Side-chain changes in an antibody Fv modelled against a streptococcal GNAT family N-acetyltransferase

Target sequence: MTIRAVTERSLPTWTLFASQVWQTKEQVLIEKFSNNEFPFEFLYYSQSEEPIAWISLSLRHDYVEGCQASPVAYLEGIFISPNYRS

Starting Fv sequence: VH: QVQLQQSGPGLVKPSQTLSLTCGISGDSVSKTLVQWNWLRQSPSRGLEWLGRTYYLNRWNNDYAVSMKSRITINPDTSRNQFSLQLNSVTPEDTAVYYCARIAREPKTDTWIDFDVWGRGTLVTVSS VL: QSVLTQPPSASGTPGQRVTISCSGSSSFSRYFSPNWYQQVPGKPPKLLIYYSDDRPSGVSDRFSGSKSGTSASLAISGLQSEDEADYYCEALDLSIYSWVFGGGTKLTVL

Predicted complex (target, then binder):
Amino acid sequence: MTIRAVTERSLPTWTLFASQVWQTKEQVLIEKFSNNEFPFEFLYYSQSEEPIAWISLSLRHDYVEGCQASPVAYLEGIFISPNYRS
Amino acid sequence: QVQLQQSGPGLVKPSQTLSLTCGISGDSVSKTLVQWNWLRQSPSRGLEWLGRTYYLNRWNNDYAVSMKSRITINPDTSRNQFSLQLNSVTPEDTAVYYCARIAREPKTDTWIDFDVWGRGTLVTVSS
Amino acid sequence: QSVLTQPPSASGTPGQRVTISCSGSSSFSRYFSPNWYQQVPGKPPKLLIYYSDDRPSGVSDRFSGSKSGTSASLAISGLQSEDEADYYCEALDLSIYSWVFGGGTKLTVL
Repeated sequence: MTIRAVTERSLPTWTLFASQVWQTKEQVLIEKFSNNEFPFEFLYYSQSEEPIAWISLSLRHDYVEGCQASPVAYLEGIFISPNYRS
Repeated sequence: QVQLQQSGPGLVKPSQTLSLTCGISGDSVSKTLVQWNWLRQSPSRGLEWLGRTYYLNRWNNDYAVSMKSRITINPDTSRNQFSLQLNSVTPEDTAVYYCARIAREPKTDTWIDFDVWGRGTLVTVSS
Repeated sequence: QSVLTQPPSASGTPGQRVTISCSGSSSFSRYFSPNWYQQVPGKPPKLLIYYSDDRPSGVSDRFSGSKSGTSASLAISGLQSEDEADYYCEALDLSIYSWVFGGGTKLTVL
């Protein structure tokens, strides 16, 4: 199992997976992706090179008052292929 | 080897429904990361993508904007096939209709558009 | 509306190199991954090139593809009489998530 950032070749895979969770049309997702609105997008691959999961993260700043240990990672979305769900 | 076998009537009267089926051998209609498509080709309009069905988490259907009001594509897992229904046809819907597959190549992480095609079915819309 | 524009015809003599162009509208400016198909009369299209320059197994290395910006080119080297066919470019338009075909180029081998 390997983790990879989304590339040009895997962009259609990302669009399919994200559309299953966010219920946003693919065209809107691609527009937002192209405008860097999704900076931390990862795909997980099986040993046979099949994409099996997607995780979207964001950075949150100044979330905790008085704390400057920022940015922190925040989970924005997750999809796991039905064949790999426990 | 994946093969696609098309069937359906070749003559349809105006205002009626065009219905075609595409049987799949060597693959499964419910296989994830594979998309099952209908296209058509006519002298006046060339090659046109009409829509797709695919299974990812659930059955998904997407249709070309020009076709959305009239088209339905349905999978049939028990027969390992998928169908096209096009309502309210006119002579402008006369074309050769194709089913075709879109699949992902694992080695290169690349989607391959229409790598397998049915033989095509000429549908004539005439009174 | 997304558009892929091809010349309606092209020609060459046996043994020569021919190129066929495919010009995409601005709808492809953010993502352009063109494909090429050969169609012999009476048969379905056959995939020649995918993802701008990849060849499926079984396609002769006389066929090659390239892209620059929203433009693509199919090159056929060592032209043969059996290359006489219609050639189509196609691309996924991610902005509408739809597959768009060019109008086709009829190649004549003189």

The target was a GNAT family N-acetyltransferase from Streptococcus, possibly represented by a single domain. Binder residues carry the prefix H: (heavy chain) or L: (light chain), target residues have no prefix, and numbering is sequential along each chain. All structures and effects on binding were computed, and none was tested experimentally.

The site was largely helical. The heavy chain covered a nonpolar patch of Pro12, Leu16, Phe17, Pro51 and Phe79, bordered by Gln20 and the acidic loop residues Glu49 and Glu50. The light chain met Glu8, Arg9 and the helical stretch from Glu26 to Asn35. Each design was made from, and compared with, the current lead, initially the starting Fv.

1. The first design changed H:tyrosine 54 to asparagine and H:tryptophan 111 to phenylalanine. The CDR-H2 tyrosine had rested against Leu16, while the CDR-H3 tryptophan had covered Pro12 and Leu16 and hydrogen-bonded to Thr13. With both changes, the binder was expected to bind about as tightly, and neither was kept. H:Asn54 made no lasting contact, and H:Phe111 lay against Pro12 and Thr13, suggesting that the indole hydrogen bond was dispensable.

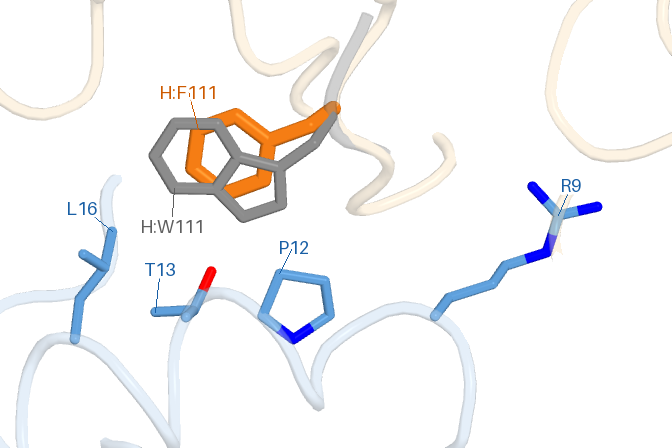
H:tryptophan 111 (gray) to phenylalanine (orange), with target residues Arg9, Pro12, Thr13 and Leu16 in blue. Each close-up shows one of several predicted models, with close polar atoms joined by dashes; the text counts only contacts that most of the models share.

2. In CDR-L3, L:tyrosine 97 to histidine replaced a ring that touched Thr15 and Glu26. The model indicated that this would probably leave binding much as it was, and the current lead stood. The histidine gave up Thr15 but stayed against Glu26 and hydrogen-bonded to it, so a smaller polar ring appeared to be an adequate substitute.

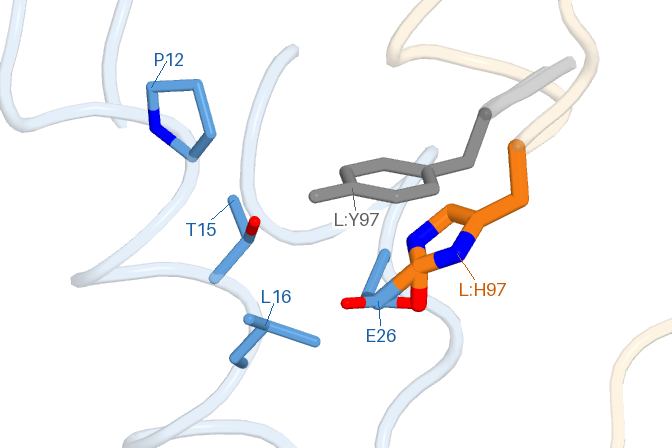
L:tyrosine 97 to histidine, beside Pro12, Thr15, Leu16 and Glu26.

3. H:arginine 104 to lysine was paired with L:arginine 30 to isoleucine. The former, in CDR-H3, had touched Pro51 and hydrogen-bonded to the Glu49 backbone; the latter, in CDR-L1, had touched Ser34 and hydrogen-bonded to Asn35. The predicted hold on the target was essentially unchanged, and the pair was dropped. H:Lys104 kept Pro51 and formed a salt bridge with Glu50, while L:Ile30 met the target's Ile30. These gains may have offset the lost hydrogen bonds and a broken salt bridge between L:Asp54 and Arg9.

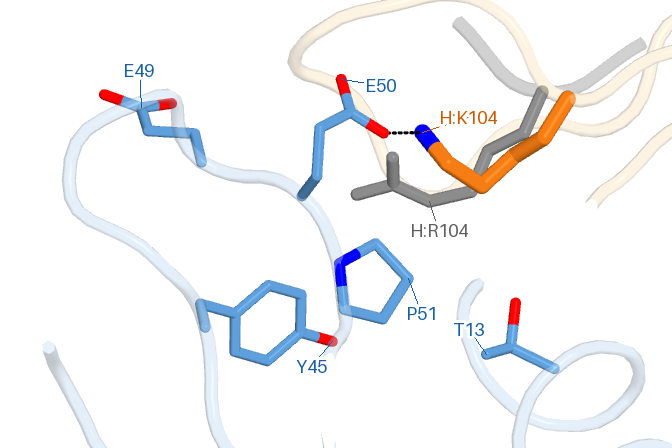
H:arginine 104 to lysine, near Tyr45, Glu49, Glu50 and Pro51.

4. This design combined H:leucine 33 to isoleucine, H:threonine 110 to glutamate and L:arginine 30 to glutamate. The CDR-H1 leucine had contacted Phe17 and Pro51, the CDR-H3 threonine had hydrogen-bonded to Arg9, and the arginine had reached Ser34 and Asn35. The binder was expected to bind less tightly and was set aside. H:Ile33 traded Phe17 for Leu16, and L:Glu30 only grazed the target. H:Glu110 paired with Arg9, but L:Asp54 lost that partner and L:Tyr51 lost Glu8, so the new salt bridge possibly failed to repay the losses around it.

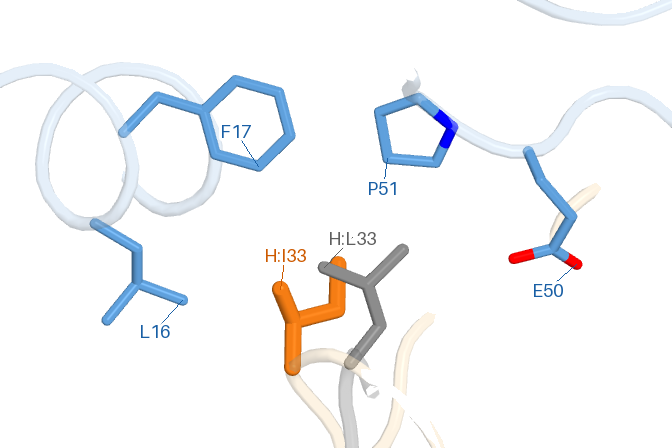
H:leucine 33 to isoleucine, among Leu16, Phe17, Glu50 and Pro51.

5. H:tryptophan 111 to phenylalanine was next joined by L:isoleucine 96 to threonine. The tryptophan had engaged Pro12, Thr13 and Leu16, whereas the CDR-L3 isoleucine had only brushed Gln27. Binding was predicted to improve, and this design became the current lead. H:Phe111 lay against the same residues as the tryptophan, L:Thr96 stayed clear of the target, and hydrogen bonding to Arg9 passed from H:Thr110 to the H:Thr108 backbone. A compact ring and a more polar rim may both have helped, but their contributions could not be separated.

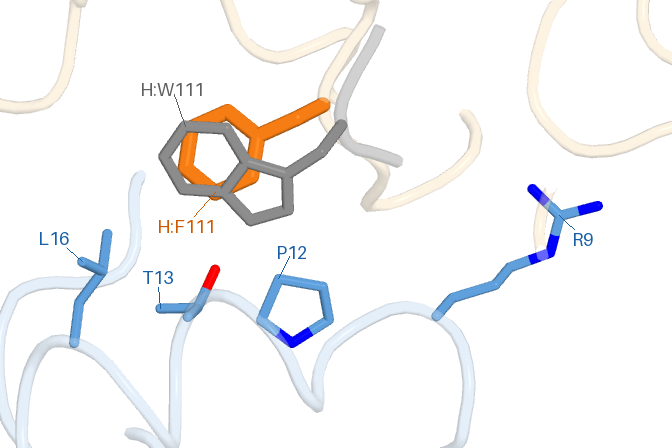
H:tryptophan 111 to phenylalanine, with Arg9, Pro12, Thr13 and Leu16.

6. H:arginine 104 to proline replaced a residue that, in the current lead, hydrogen-bonded to the Glu49 backbone, paired with Glu50 and touched Pro51. The modelled hold loosened, and arginine was retained. Proline made no persistent contact, and L:Tyr51 lost its hydrogen bond to Glu8. Although H:Asp109 gained a salt bridge with Arg4, the position probably needed a side chain long enough to reach the acidic loop.

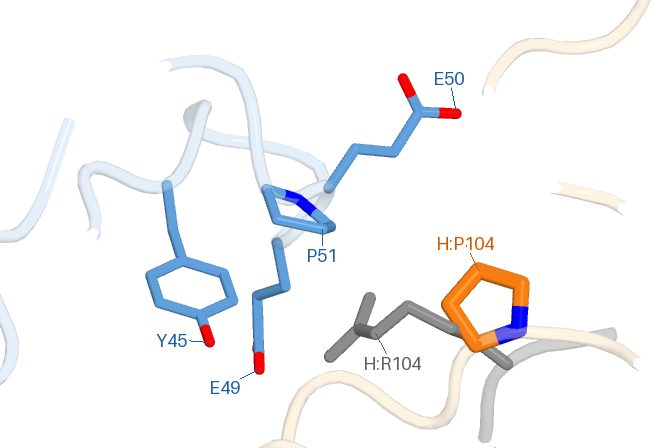
H:arginine 104 to proline, with Tyr45, Glu49, Glu50 and Pro51.

7. H:leucine 33 to phenylalanine, H:tyrosine 55 to arginine and H:phenylalanine 111 to leucine were made together. The leucine had touched Phe17 and Pro51, the CDR-H2 tyrosine had skimmed Pro82, and the phenylalanine had covered Pro12, Thr13 and Leu16. Less tight binding was expected, and the current lead remained. H:Phe33 added Thr13 and Glu50, but H:Arg55 found no stable partner and H:Leu111 kept only Pro12. H:Leu56 also left Phe17 and Phe79, so poorer coverage of the nonpolar patch was a plausible cause.

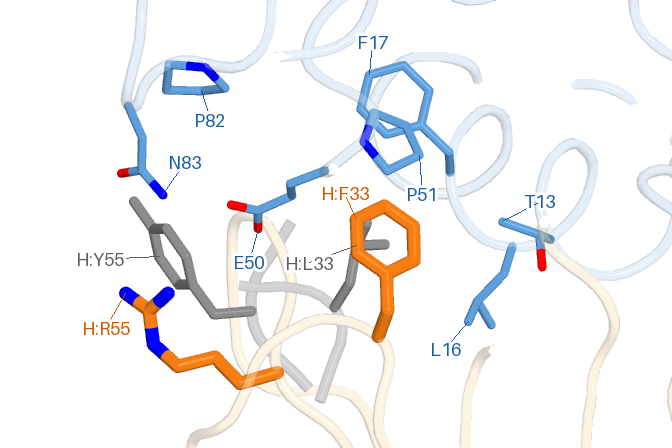
H:leucine 33 to phenylalanine and H:tyrosine 55 to arginine, with Thr13, Phe17, Glu50, Pro51 and Pro82.

8. L:leucine 94 to threonine altered a CDR-L3 residue lying against Leu11, Pro12 and Ile30. According to the model, binding would probably be improved, and the design became the current lead. Threonine retained only Ile30, and salt bridges from H:Arg104 to Glu50 and from L:Lys67 to Glu8 disappeared. The gain belonged to this change alone, but the contacts did not explain it.

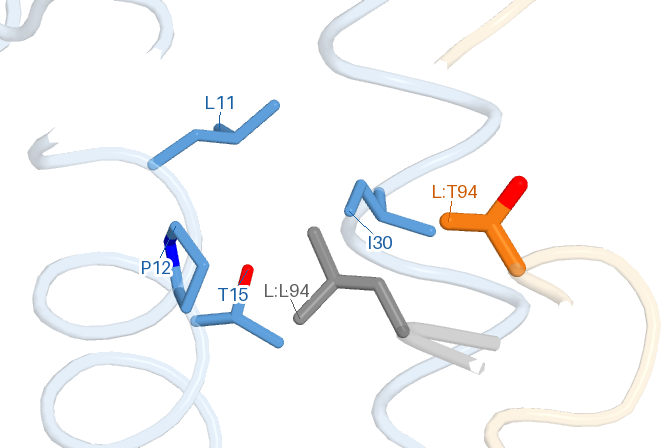
L:leucine 94 to threonine, near Leu11, Pro12, Thr15 and Ile30.

9. This design changed H:arginine 58 to serine, L:tyrosine 51 to aspartate and L:tyrosine 97 to serine. The CDR-H2 arginine had hydrogen-bonded to Gln20, L:Tyr51 in CDR-L2 had engaged Glu8 and Arg9, and L:Tyr97 had spanned Thr15, Glu26, Gln27 and Ile30. The computed hold loosened greatly, and the changes were discarded. L:Asp51 formed a salt bridge with Arg9, but both serines scarcely reached the target. Shortening three large side chains at once probably removed too much contact surface.

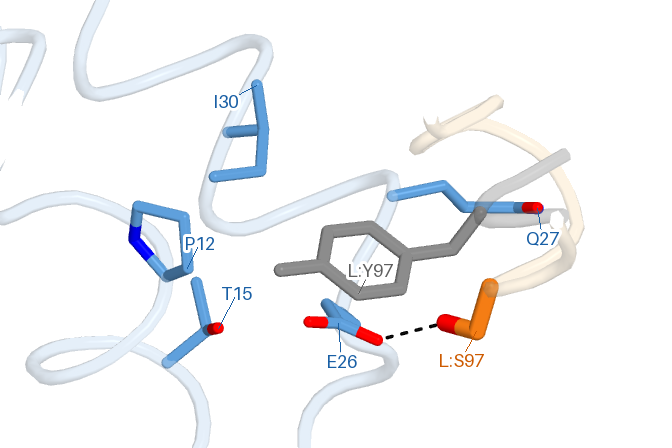
L:tyrosine 97 to serine, with Thr15, Glu26, Gln27 and Ile30.

10. L:serine 29 to asparagine concerned a CDR-L1 position with no regular partner on the target. The binder was expected to bind about as tightly, and serine stayed. Asparagine likewise remained out of contact, which probably accounted for the result, although H:Arg104 regained its salt bridge with Glu50.

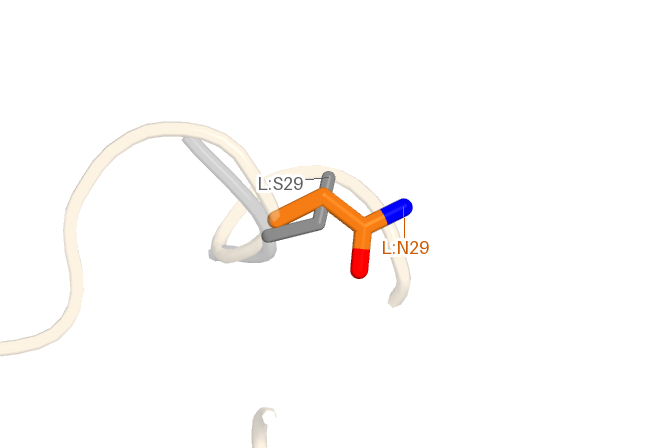
L:serine 29 to asparagine, with no target residue near enough to show.

11. H:glutamine 35 to isoleucine, H:isoleucine 102 to threonine and H:arginine 104 to tyrosine were combined. The CDR-H1 glutamine had grazed Leu16, the CDR-H3 isoleucine had made no lasting contact, and the arginine had engaged Pro51 and the Glu49 backbone. Binding was predicted to improve, and all three changes entered the current lead. H:Tyr104 lay against Glu50 and Pro51, while H:Ile35 and H:Thr102 stayed as peripheral as their predecessors. H:Leu33 gained Glu50 and H:Pro106 gained Glu49, though H:Arg52 lost its salt bridge with Glu26. A closer fit along the acidic loop was a likely reason, but no single change could be credited.

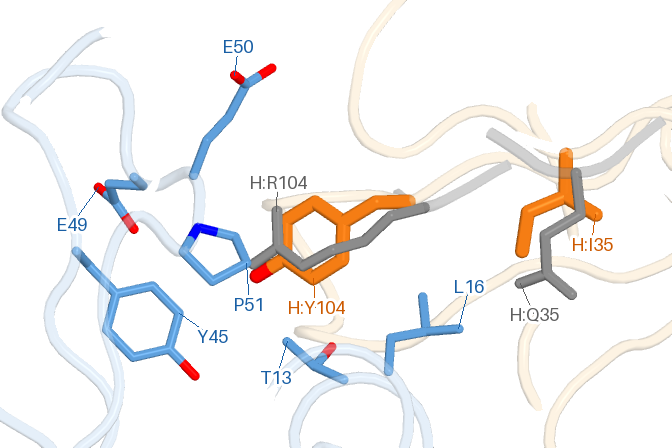
H:arginine 104 to tyrosine and H:glutamine 35 to isoleucine, with Leu16, Glu49, Glu50 and Pro51.

12. L:serine 98 to glutamine lengthened a CDR-L3 residue that had no consistent contact with the target. The predicted hold was essentially unchanged, and the change was not adopted. Glutamine found no partner either, suggesting that the position lay outside the binding surface.

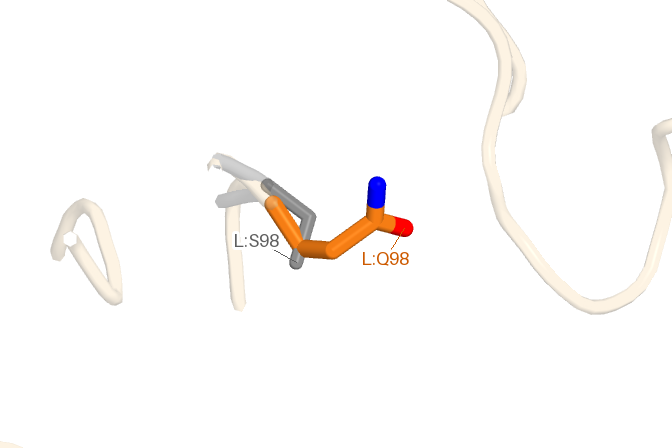
L:serine 98 to glutamine, with no target residue within drawing distance.

13. H:phenylalanine 111 to leucine was now made alone, replacing a ring that rested on Thr13 and Leu16. The binder was expected to bind less tightly, so phenylalanine was kept. Leucine touched both residues and Pro12 as well, but H:Leu33 lost Glu50 and H:Asp109 lost its salt bridge with Arg4. Since both tryptophan and phenylalanine had been accommodated, a flat aromatic ring may have supported CDR-H3 better than a branched side chain.

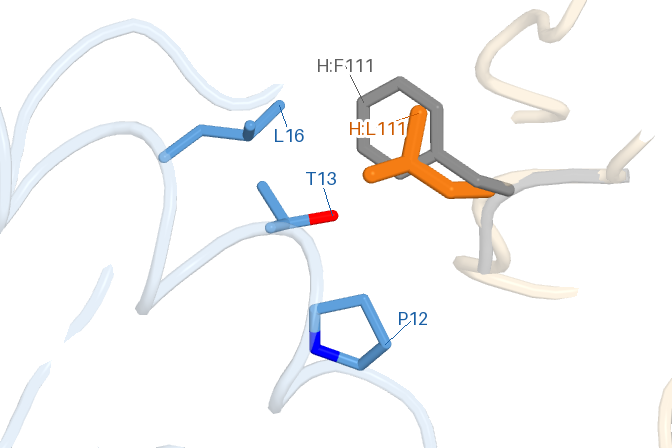
H:phenylalanine 111 to leucine, beside Pro12, Thr13 and Leu16.

14. In CDR-H2, H:leucine 56 to tyrosine replaced a residue seated among Leu16, Phe17, Gln20 and Phe79. The model indicated that binding would probably be severely compromised, and the current lead stood. Tyrosine kept the nonpolar partners but lost Gln20, while H:Leu33 left Phe17 and H:Arg58 lost its hydrogen bond to the Gln20 backbone. The larger, hydroxyl-bearing ring apparently could not fit without disturbing its neighbours.

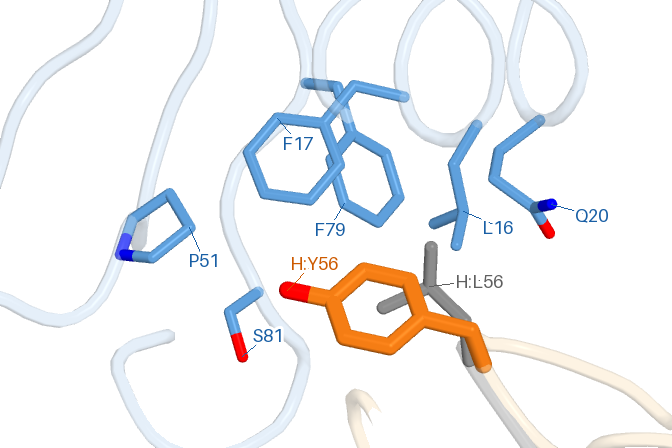
H:leucine 56 to tyrosine, among Leu16, Phe17, Gln20 and Phe79.

15. H:leucine 56 to arginine was combined with H:arginine 58 to asparagine and L:threonine 94 to phenylalanine. The leucine had occupied the seat just described, the arginine had hydrogen-bonded to Ser19 and Gln20, and the threonine had touched Ile30. The modelled hold loosened sharply, and nothing was carried forward. H:Arg56 hydrogen-bonded to Ser19 and the Leu16 backbone but abandoned Phe17 and Phe79; H:Asn58 hardly reached Gln20, and L:Phe94 still met Ile30. Placing a charge on the nonpolar patch probably contributed, although that change was not isolated.

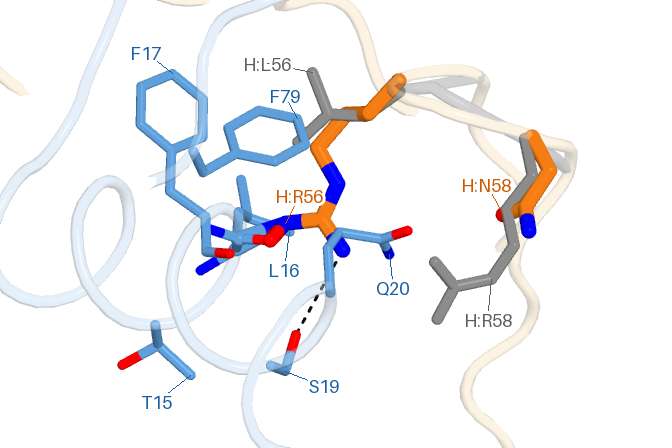
H:leucine 56 to arginine and H:arginine 58 to asparagine, with Leu16, Phe17, Ser19, Gln20 and Phe79.

16. H:asparagine 60 to arginine replaced a CDR-H2 residue that hydrogen-bonded to Gln20. The binder was expected to bind about as tightly, and asparagine was retained. Arginine hydrogen-bonded to Ser19 and formed a salt bridge with Glu26, but H:Arg58 lost hydrogen bonds to Ser19 and Gln20. The two arginines may have competed for the same polar edge.

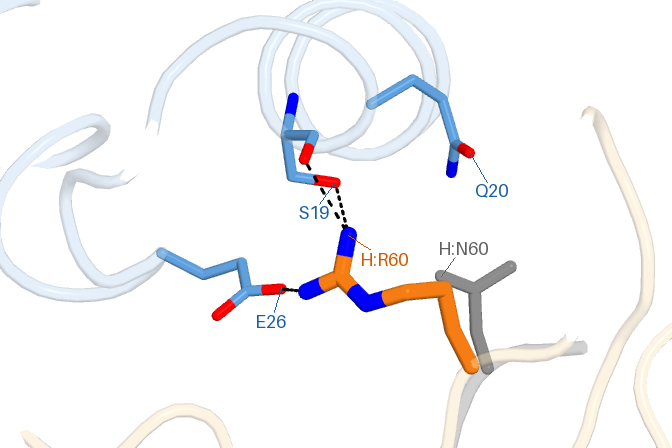
H:asparagine 60 to arginine, near Ser19, Gln20 and Glu26.

17. H:leucine 56 to tyrosine and H:phenylalanine 111 to leucine were made together. The original leucine had contacted Leu16, Phe17, Gln20 and Phe79, and the phenylalanine Thr13 and Leu16. Binding was predicted to be severely compromised, and the current lead was kept. Both new residues retained those partners, with H:Tyr56 adding a backbone hydrogen bond to Gln20 and H:Leu111 reaching Pro12. However, H:Leu33 again left Phe17 and H:Arg58 lost its bonds to the target backbone, consistent with the disturbance inferred for tyrosine alone.

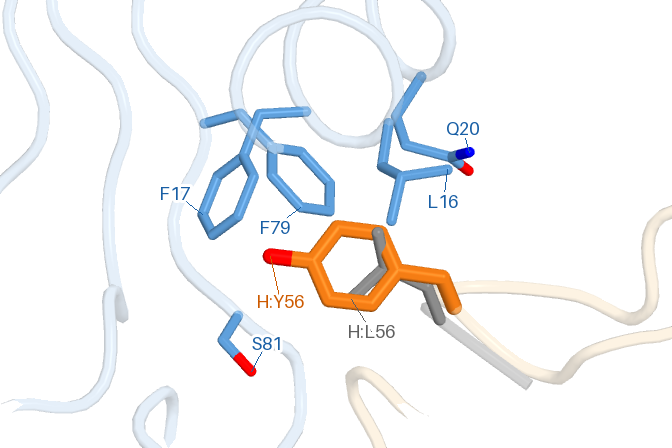
H:leucine 56 to tyrosine, with Leu16, Phe17, Gln20, Phe79 and Ser81.

The best design overall was design 11, which also carried the changes from designs 5 and 8. It differed from the start at H:Ile35, H:Thr102, H:Tyr104, H:Phe111, L:Thr94 and L:Thr96, and was predicted to bind far better, with a confidently modelled interface.

Final Fv sequence: VH: QVQLQQSGPGLVKPSQTLSLTCGISGDSVSKTLVIWNWLRQSPSRGLEWLGRTYYLNRWNNDYAVSMKSRITINPDTSRNQFSLQLNSVTPEDTAVYYCARTAYEPKTDTFIDFDVWGRGTLVTVSS VL: QSVLTQPPSASGTPGQRVTISCSGSSSFSRYFSPNWYQQVPGKPPKLLIYYSDDRPSGVSDRFSGSKSGTSASLAISGLQSEDEADYYCEALDTSTYSWVFGGGTKLTVL

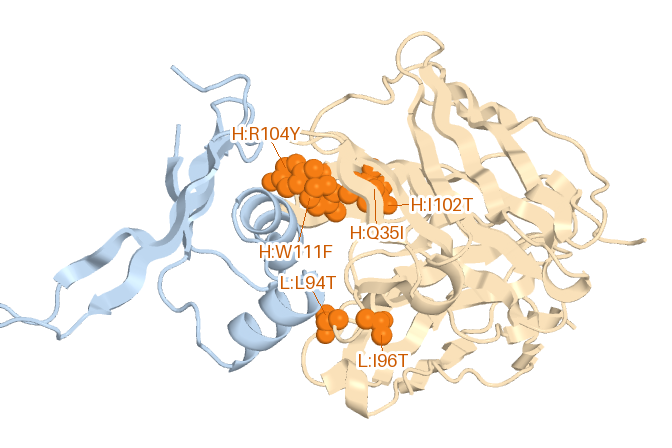
The final complex, with the target in pale blue, the binder in pale orange and the side chains that differ from the start as orange spheres.

Taken together, the predictions favored a closely fitted nonpolar centre. H:Leu56 suited the surface formed by Leu16, Phe17 and Phe79, and an aromatic residue at H:111 suited Thr13 and Leu16. Beside them, H:Leu33 bridged Phe17 and Pro51, though its replacements were tested only in combination. H:104 appeared to need reach more than positive charge, since arginine, lysine and tyrosine all met Pro51, and tyrosine featured in the best design.

Around this centre, the favored design placed H:Arg58 at Ser19 and Gln20, H:Asp109 at Arg4 and Tyr45, and L:Tyr51 at Glu8 and Arg9. Either tyrosine or histidine served at L:97, and threonine was preferred to leucine at L:94. The predictions most clearly disfavored tyrosine at H:56, followed by leucine at H:111 and proline at H:104. Combined changes also argued against arginine at H:56 and against shortening several large rim residues at once. No design that gave a changed residue a new salt bridge improved predicted binding, so the models favored preserving the fit of the centre over adding charge pairs at its edge.